# Mutating a minibinder against the sigma factor SigE

The target is SigE from Pseudomonadota, an ECF sigma factor, one of the proteins that direct bacterial RNA polymerase to promoters. Its site is mostly helical, mixing nonpolar side chains with polar and charged ones. The binder has 63 residues in three helices.

Target sequence: MPQSPADACVDDPDLALLRAAGLGDQSAALQLVRLHAPMLHRLAWRMLGDEHEAQDVVQETCLRLWRVAADWRAGEAKISTWLHTVAMNLSRDRLRRRRETCQVDSFDWLASEDSPEHDFERERQGERVRLALAQLPDRQREALILSHFEGCTQTEAATVMGVSVEALESLLSRARRSLRQRWLIGENAS

Starting binder: MKKFIEKYLLIFIALSPYLYELNGGKPSKRFKKYLKATKKFIKKYPDSESVEKMKKFIEKFEK

The two are predicted to dock like this:
């Protein structure tokens, strides 16, 4: 039976790799990880400000993708959008648990003898941006991370956040105004 | 179980070039813990199909 032109969309290399991963091709699964991990890490790090938690979010997101690979169907949401949605939700869950209490460890088998690993080399640029983002209301911060730092289109960011494009634009407008005021105050004080 | 730990370690191995560069081209303490965990996996499951990838990863970062 010939495939329709829509079913033969070969411009999505993520889909071909995901199908191969679902059939047991470990190399395809690992290639998907390498392609998407930097963007997922940036998102998680900007949301969480903790390198260990950001790495955990990336690994869990990729593991979830690998687990659903066999059942992924053509025509579902873009794989990159799905990945951003999962990573955003995992990051939001971790932030909520911080506000409530310390939560159950996700991977205890790695947890022995761990000490703070972070060195001064990464703290300057990223930390100032992350701290400024942390001062925003949750939804404004999420909108800005997706749109400006992850490079999502407004439609993609709205999809990830589950809001309308109009609501996203309003969130971005408020986020930019708030950051402009804070950066002006910080520049004058320093 | 074994399959969960295997996939988790393989995902880390795929991430490792990116994470190594983020840490200034140096292995972090967390990176070193993953190396140890990978060695433990190879020792416990020497017949796993992933062992060759794991051995290559270890050789890249060990003498």
């Amino acid at each position: 039976m010939p495939q329709s032109p829509a079913d033969a969309c070969v411009d999505d290399p993520d889909l071909a790799l995901l199908r191969a991963a679902g059939l047991g091709d470990q190399s395809a699964a690992l290639q998907l990880v390498r392609l998407h991990a930097p963007m997922l890490h940036r998102l998680a790090w900007r949301m969480l400000g903790d390198e260990h938690e950001a790495q955990d979010v990336v690994q869990e997101t990729c593991l979830r993708l690998w687990r659903v690979a066999a059942d992924w169907r053509a025509g579902e949401a873009k794989i990159s959008t799905w990945l951003h949605t999962v990573a955003m939700n995992l990051s939001r869950d971790r932030l909520r648990r911080r506000r409530e209490t310390c939560q159950v460890d996700s991977f205890d088998w790695l947890a022995s003898e761990d000490s703070p690993e972070h060195d001064f080399e990464r703290e300057r640029q990223g930390e100032r941006v992350r701290l400024a983002l942390a001062q925003l209301p949750d939804r404004q911060r999420e909108a800005l991370i997706l749109s400006h730092f992850e490079g999502c289109t407004q439609t993609e960011a709205a999809t990830v956040m589950g809001v309308s494009v109009e609501a996203l634009e309003s969130l971005l407008s408020r986020a930019r105004r708030s950051l402009r005021q804070r950066w002006l105050i910080g520049e004058n004080a320093s | 179980m074994k399959k969960f730990i295997e996939k988790y370690l393989l995902i880390f191995i795929a991430l490792s070039p990116y994470l190594y560069e983020l840490n200034g081209g140096k292995p972090s303490k967390r990176f070193k813990k993953y190396l140890k965990a990978t060695k433990k996996f190879i020792k416990k499951y020497p017949d796993s199909e992933s062992v060759e990838k794991m051995k290559k990863f270890i050789e890249k970062f060990e003498k």

Every structure and binding outcome here is a prediction, with no measured affinity behind it. Each mutant is compared with the parent, the best design so far, which is initially the starting binder.

## L15R

The binder's Leu15, in helix 1, lies against the target's Val33, Ala37, Val58 and Gln59. What does arginine do there? The mutant is predicted to bind far worse. No reliable complex emerges, probably because a charge is costly to bury among mostly nonpolar groups.

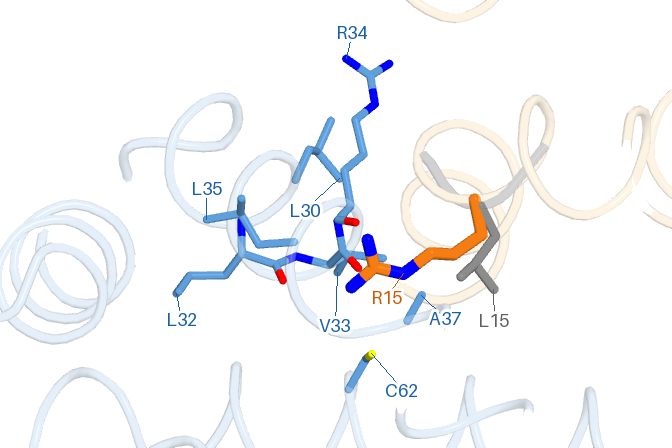
L15R on the parent's pose near target Val33 and Ala37, with the old side chain gray, the new one orange and target residues blue. The close-ups each come from a single predicted structure, whose polar contacts are dashed; only those that persist from model to model count as bonds in the text.

## L10V

Leu10 in binder helix 1 rests on the target's Trp66. How does the shorter valine compare? It is a poorer predicted binder. Valine keeps Trp66 and adds target Leu30, while binder Phe12 and Arg30 gain contacts with target Gln59. The contacts don't explain the drop, though valine's weaker helix preference might.

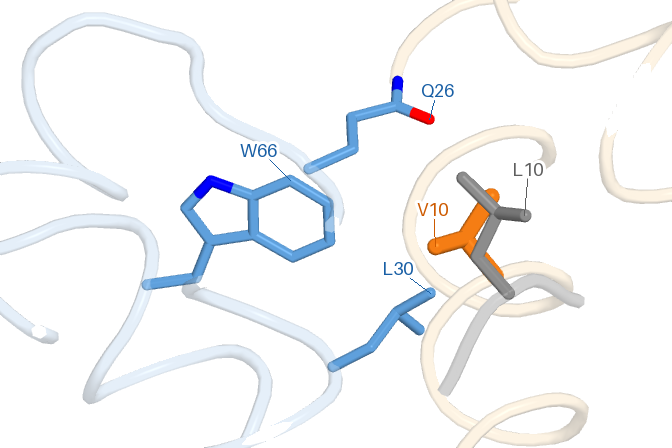
L10V with target Gln26, Leu30 and Trp66.

## A14K

The binder's Ala14 sits against target Leu30 and Val33, its backbone hydrogen-bonding to Arg34. What happens with lysine? The mutation is expected to reduce affinity sharply. The binder finds no convincing placement, suggesting too little room for a long, charged side chain.

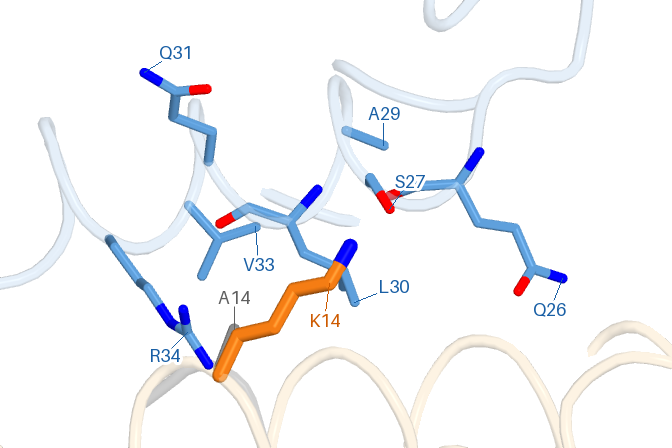
L30-facing A14K on the parent's pose, with target Leu30, Val33 and Arg34.

## L10A

What if binder Leu10, the neighbor of target Trp66, becomes alanine? This mutant scores far below the parent, and its docking is uncertain. Alanine suits helices, so the likely problem is lost nonpolar bulk against the tryptophan.

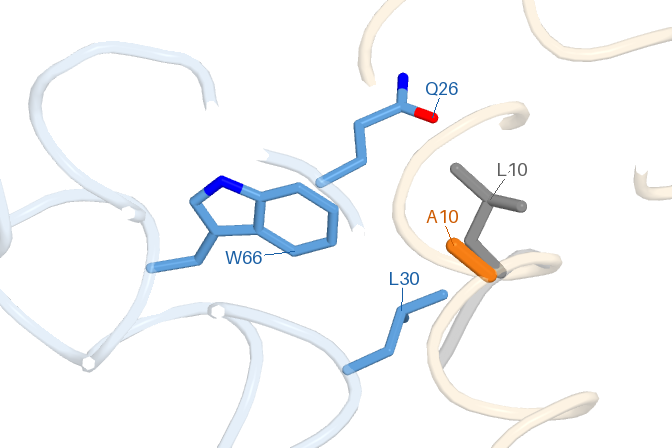
L10A on the parent's pose, with target Leu30 and Trp66.

## Y8F

Binder Tyr8 touches target Gln59 and Phe107, and its backbone hydrogen-bonds to Gln59. Does its hydroxyl matter? Phenylalanine is predicted to bind worse. It keeps both Gln59 interactions but loses Phe107, and binder Tyr34 lets go of Gln59. The hydroxyl may help organize this corner.

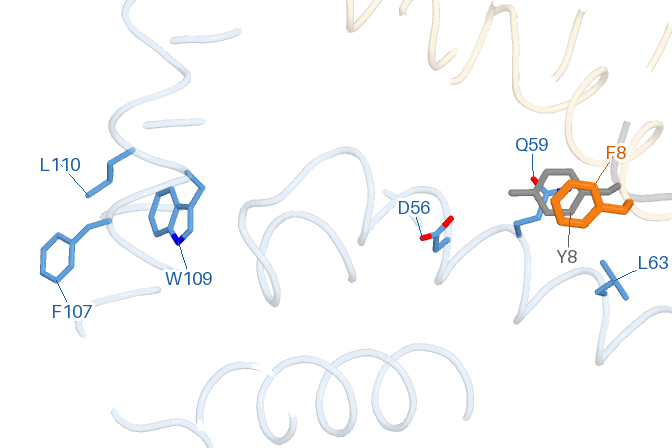
Y8F with target Gln59, Phe107 and Trp109.

## K7V

Lys7 of the binder lies along target Leu63 and Trp66. What follows from a change to valine? The mutant scores below the parent. Valine touches only Trp66, while binder Arg30 trades packing against target His52 for a hydrogen bond to Gln59. Lysine's long hydrocarbon stem probably covers surface that valine cannot reach.

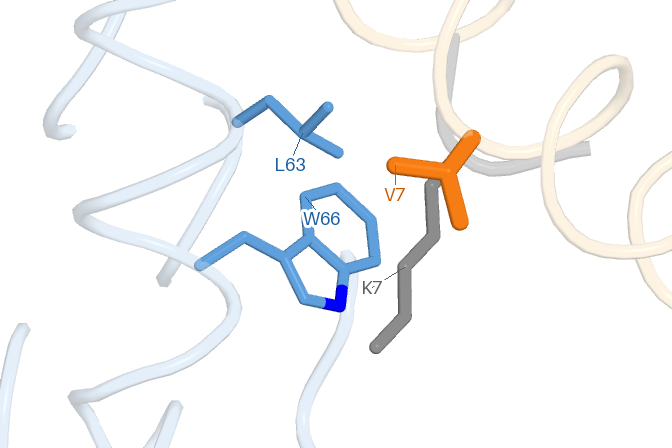
K7V with target Leu63 and Trp66.

## F12I

The binder's Phe12 only grazes target Gln59. How does isoleucine fare? It is a much poorer predicted binder, with no dependable binding mode. So faint a contact cannot explain this; perhaps the ring supports the binder's own fold.

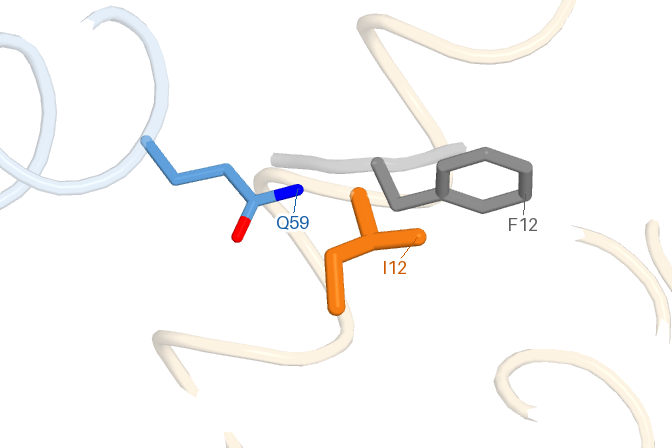
F12I with target Gln59.

## I11L

Binder Ile11 nestles among target Val33, Gln59, Cys62, Leu63 and Trp66. What does its isomer leucine change? The mutant is predicted to bind far worse, and its placement is unreliable. Since size and nonpolar character are preserved, the pocket appears to select for shape.

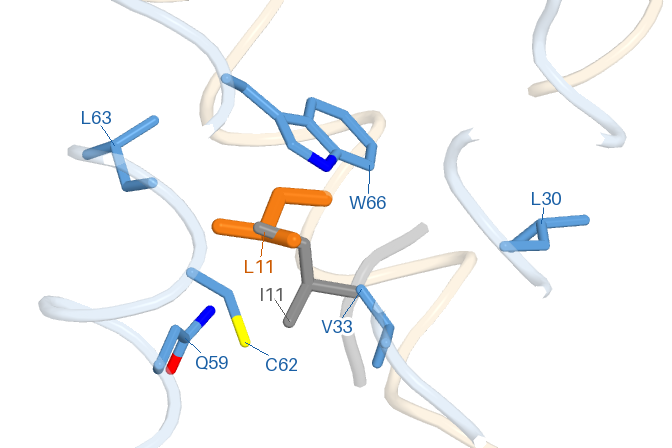
I11L with target Val33, Cys62, Leu63 and Trp66.

## I5L

Ile5 of the binder touches target Trp109. What does the same swap do here? Predicted affinity is about unchanged, and the parent is kept. Leucine makes no lasting target contact, so this Trp109 interaction probably contributes little.

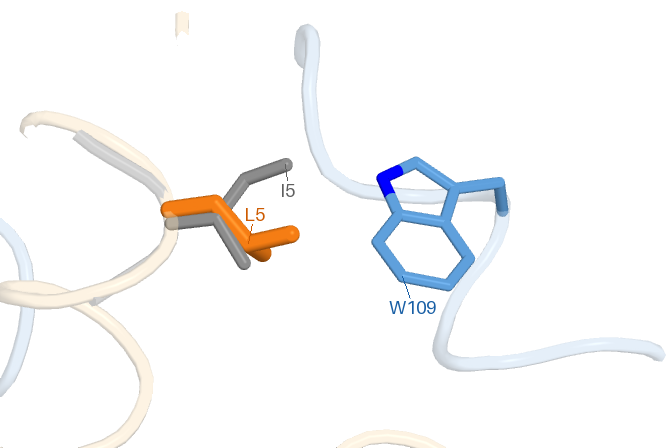
I5L with target Trp109.

## L10P

And proline in place of binder Leu10, beside target Trp66? A large reduction in affinity is expected. No well-defined complex forms in the model. Proline lacks both leucine's reach and a backbone NH, so it probably sacrifices packing and distorts helix 1.

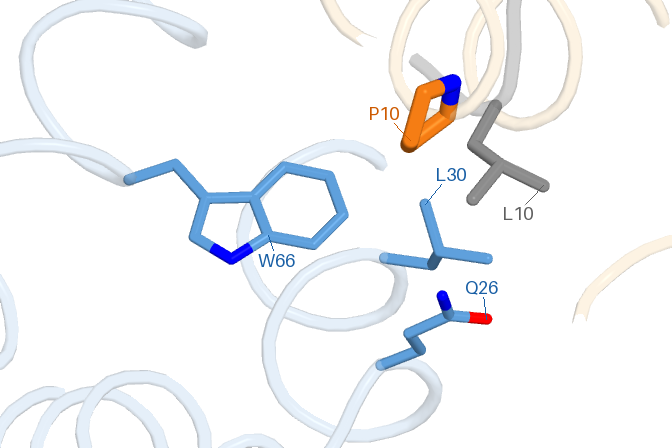
L10P on the parent's pose, with target Leu30 and Trp66.

## R30V

In binder helix 2, Arg30 lies against target His52 and Gln55, hydrogen-bonds to Gln55 and forms a salt bridge with Asp56. How does valine do? It scores far below the parent, without settling on a position. A short, nonpolar side chain presumably leaves these polar partners unsatisfied.

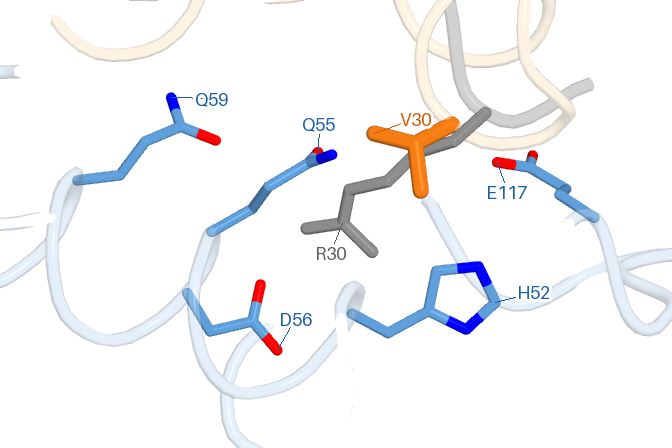
R30V on the parent's pose, with target His52, Gln55 and Asp56.

## R30F

What if the larger phenylalanine replaces binder Arg30 beside target His52, Gln55 and Asp56? Predicted binding is again far worse, with no trustworthy complex. Bulk does not rescue the position, which points to arginine's charge and hydrogen bonds.

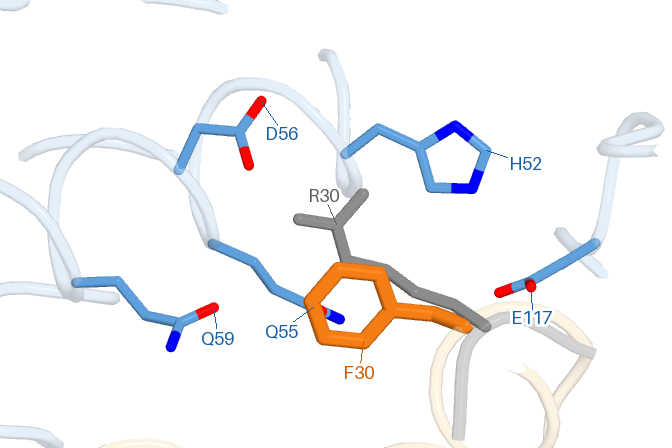
R30F on the parent's pose, with target His52, Gln55 and Asp56.

## I11E

How does glutamate compare with binder Ile11 in the pocket lined by target Val33, Cys62, Leu63 and Trp66? It is expected to reduce affinity greatly, and the docking is doubtful. Like leucine it has a different shape, and it probably buries an unpaired charge too.

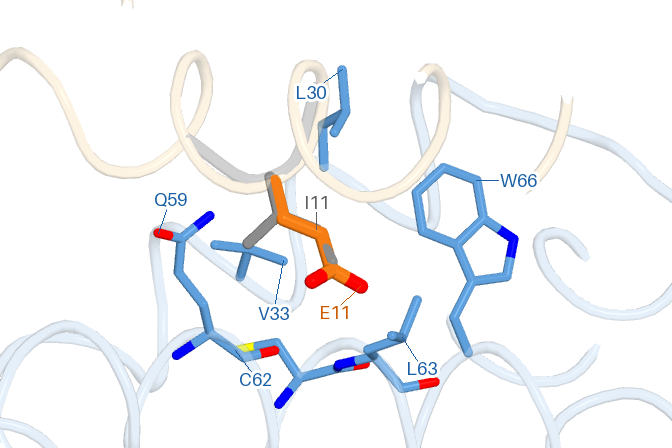
I11E on the parent's pose, with target Val33, Cys62, Leu63 and Trp66.

## Y18A

Binder Tyr18 leans on target Pro38 and His41 and hydrogen-bonds to the histidine. What does trimming it to alanine do? The mutant is a far poorer predicted binder. It has no clear placement, plausibly because ring and hydroxyl anchored this end of helix 1; their shares cannot be separated here.

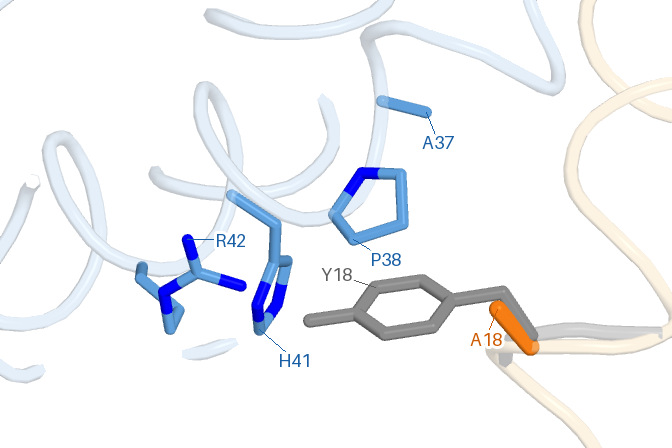
Y18A on the parent's pose, with target Pro38 and His41.

## K53F

Lys53, in binder helix 3, touches target Leu30. What does phenylalanine do there? The mutation is expected to enhance affinity, and this mutant becomes the parent. The ring keeps the Leu30 contact, likely as a better nonpolar partner. Binder Phe4 gains target Arg67, and binder Phe12 and Arg30 gain Gln59, though those Gln59 contacts also appeared with L10V and so guarantee nothing.

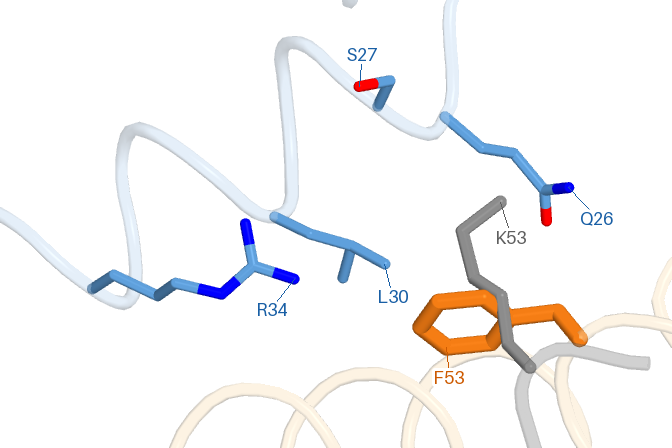
K53F with target Gln26, Leu30 and Arg34.

## A37F

In the K53F parent, Ala37 of binder helix 2 just brushes target Leu110. What about phenylalanine here? The mutant is predicted to bind worse and is set aside. The ring finds no stable target contact, and binder Phe12 loses Gln59. The added bulk may shift neighboring side chains without covering any target surface.

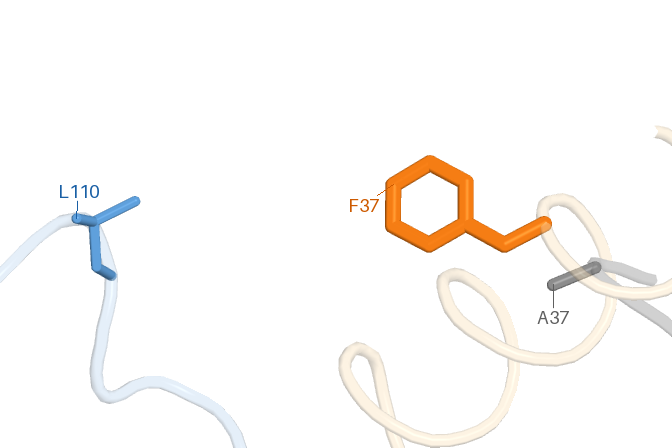
A37F with target Leu110.

## L15M

Binder Leu15 still touches target Val33, Ala37, Val58 and Gln59. How does methionine compare? It scores above the K53F parent and is carried forward. Methionine retains only Val58 and Gln59, so the contacts don't explain the gain. Its flexible chain may fit more comfortably while staying uncharged, unlike arginine.

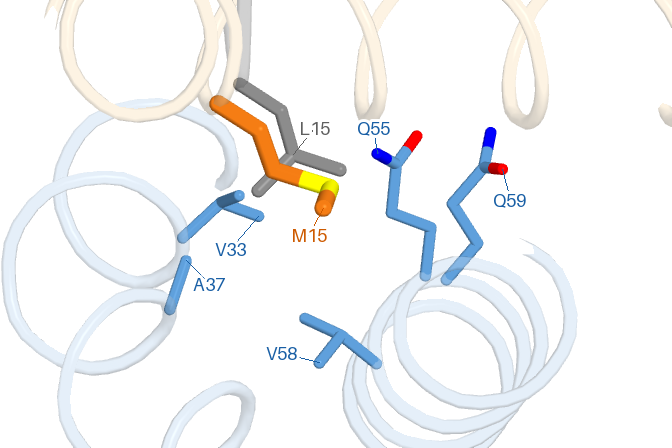
L15M with target Val33, Ala37, Val58 and Gln59.

## K53F/L15M

The best design overall is K53F/L15M, predicted to bind far better than the starting binder, with a confidently modelled interface.

Final binder: MKKFIEKYLLIFIAMSPYLYELNGGKPSKRFKKYLKATKKFIKKYPDSESVEFMKKFIEKFEK

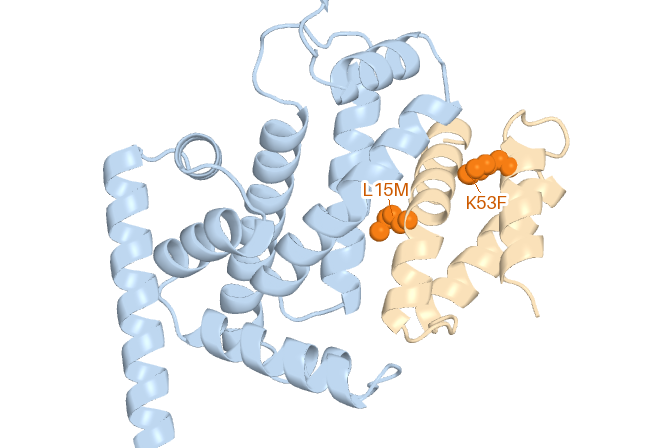
The final complex, with the target pale blue, the binder pale orange and the K53F/L15M side chains as orange spheres.

## What SigE wants from a binder

The predictions favor a largely nonpolar face on binder helix 1. It carries Ile11 in the pocket around target Val33, Cys62, Leu63 and Trp66, Leu10 against Trp66, a small Ala14 beside Leu30 and Val33, and Met15 against Val58. Long Lys7 covers target Leu63 and Trp66, and Phe53 from helix 3 meets Leu30.

Around this core they favor polar partners: binder Arg30 for target Gln55 and Asp56, Tyr18 for His41, and Tyr8 near Gln59. Binder Phe12 is worth keeping despite its modest contact, whereas position 5 accepts isoleucine or leucine.

They disfavor charges at binder positions 11, 14 and 15, even a subtle shape change at 11, shorter side chains at 7, 10 and 18, proline at 10, nonpolar replacements at 30 and a bulky ring at 37.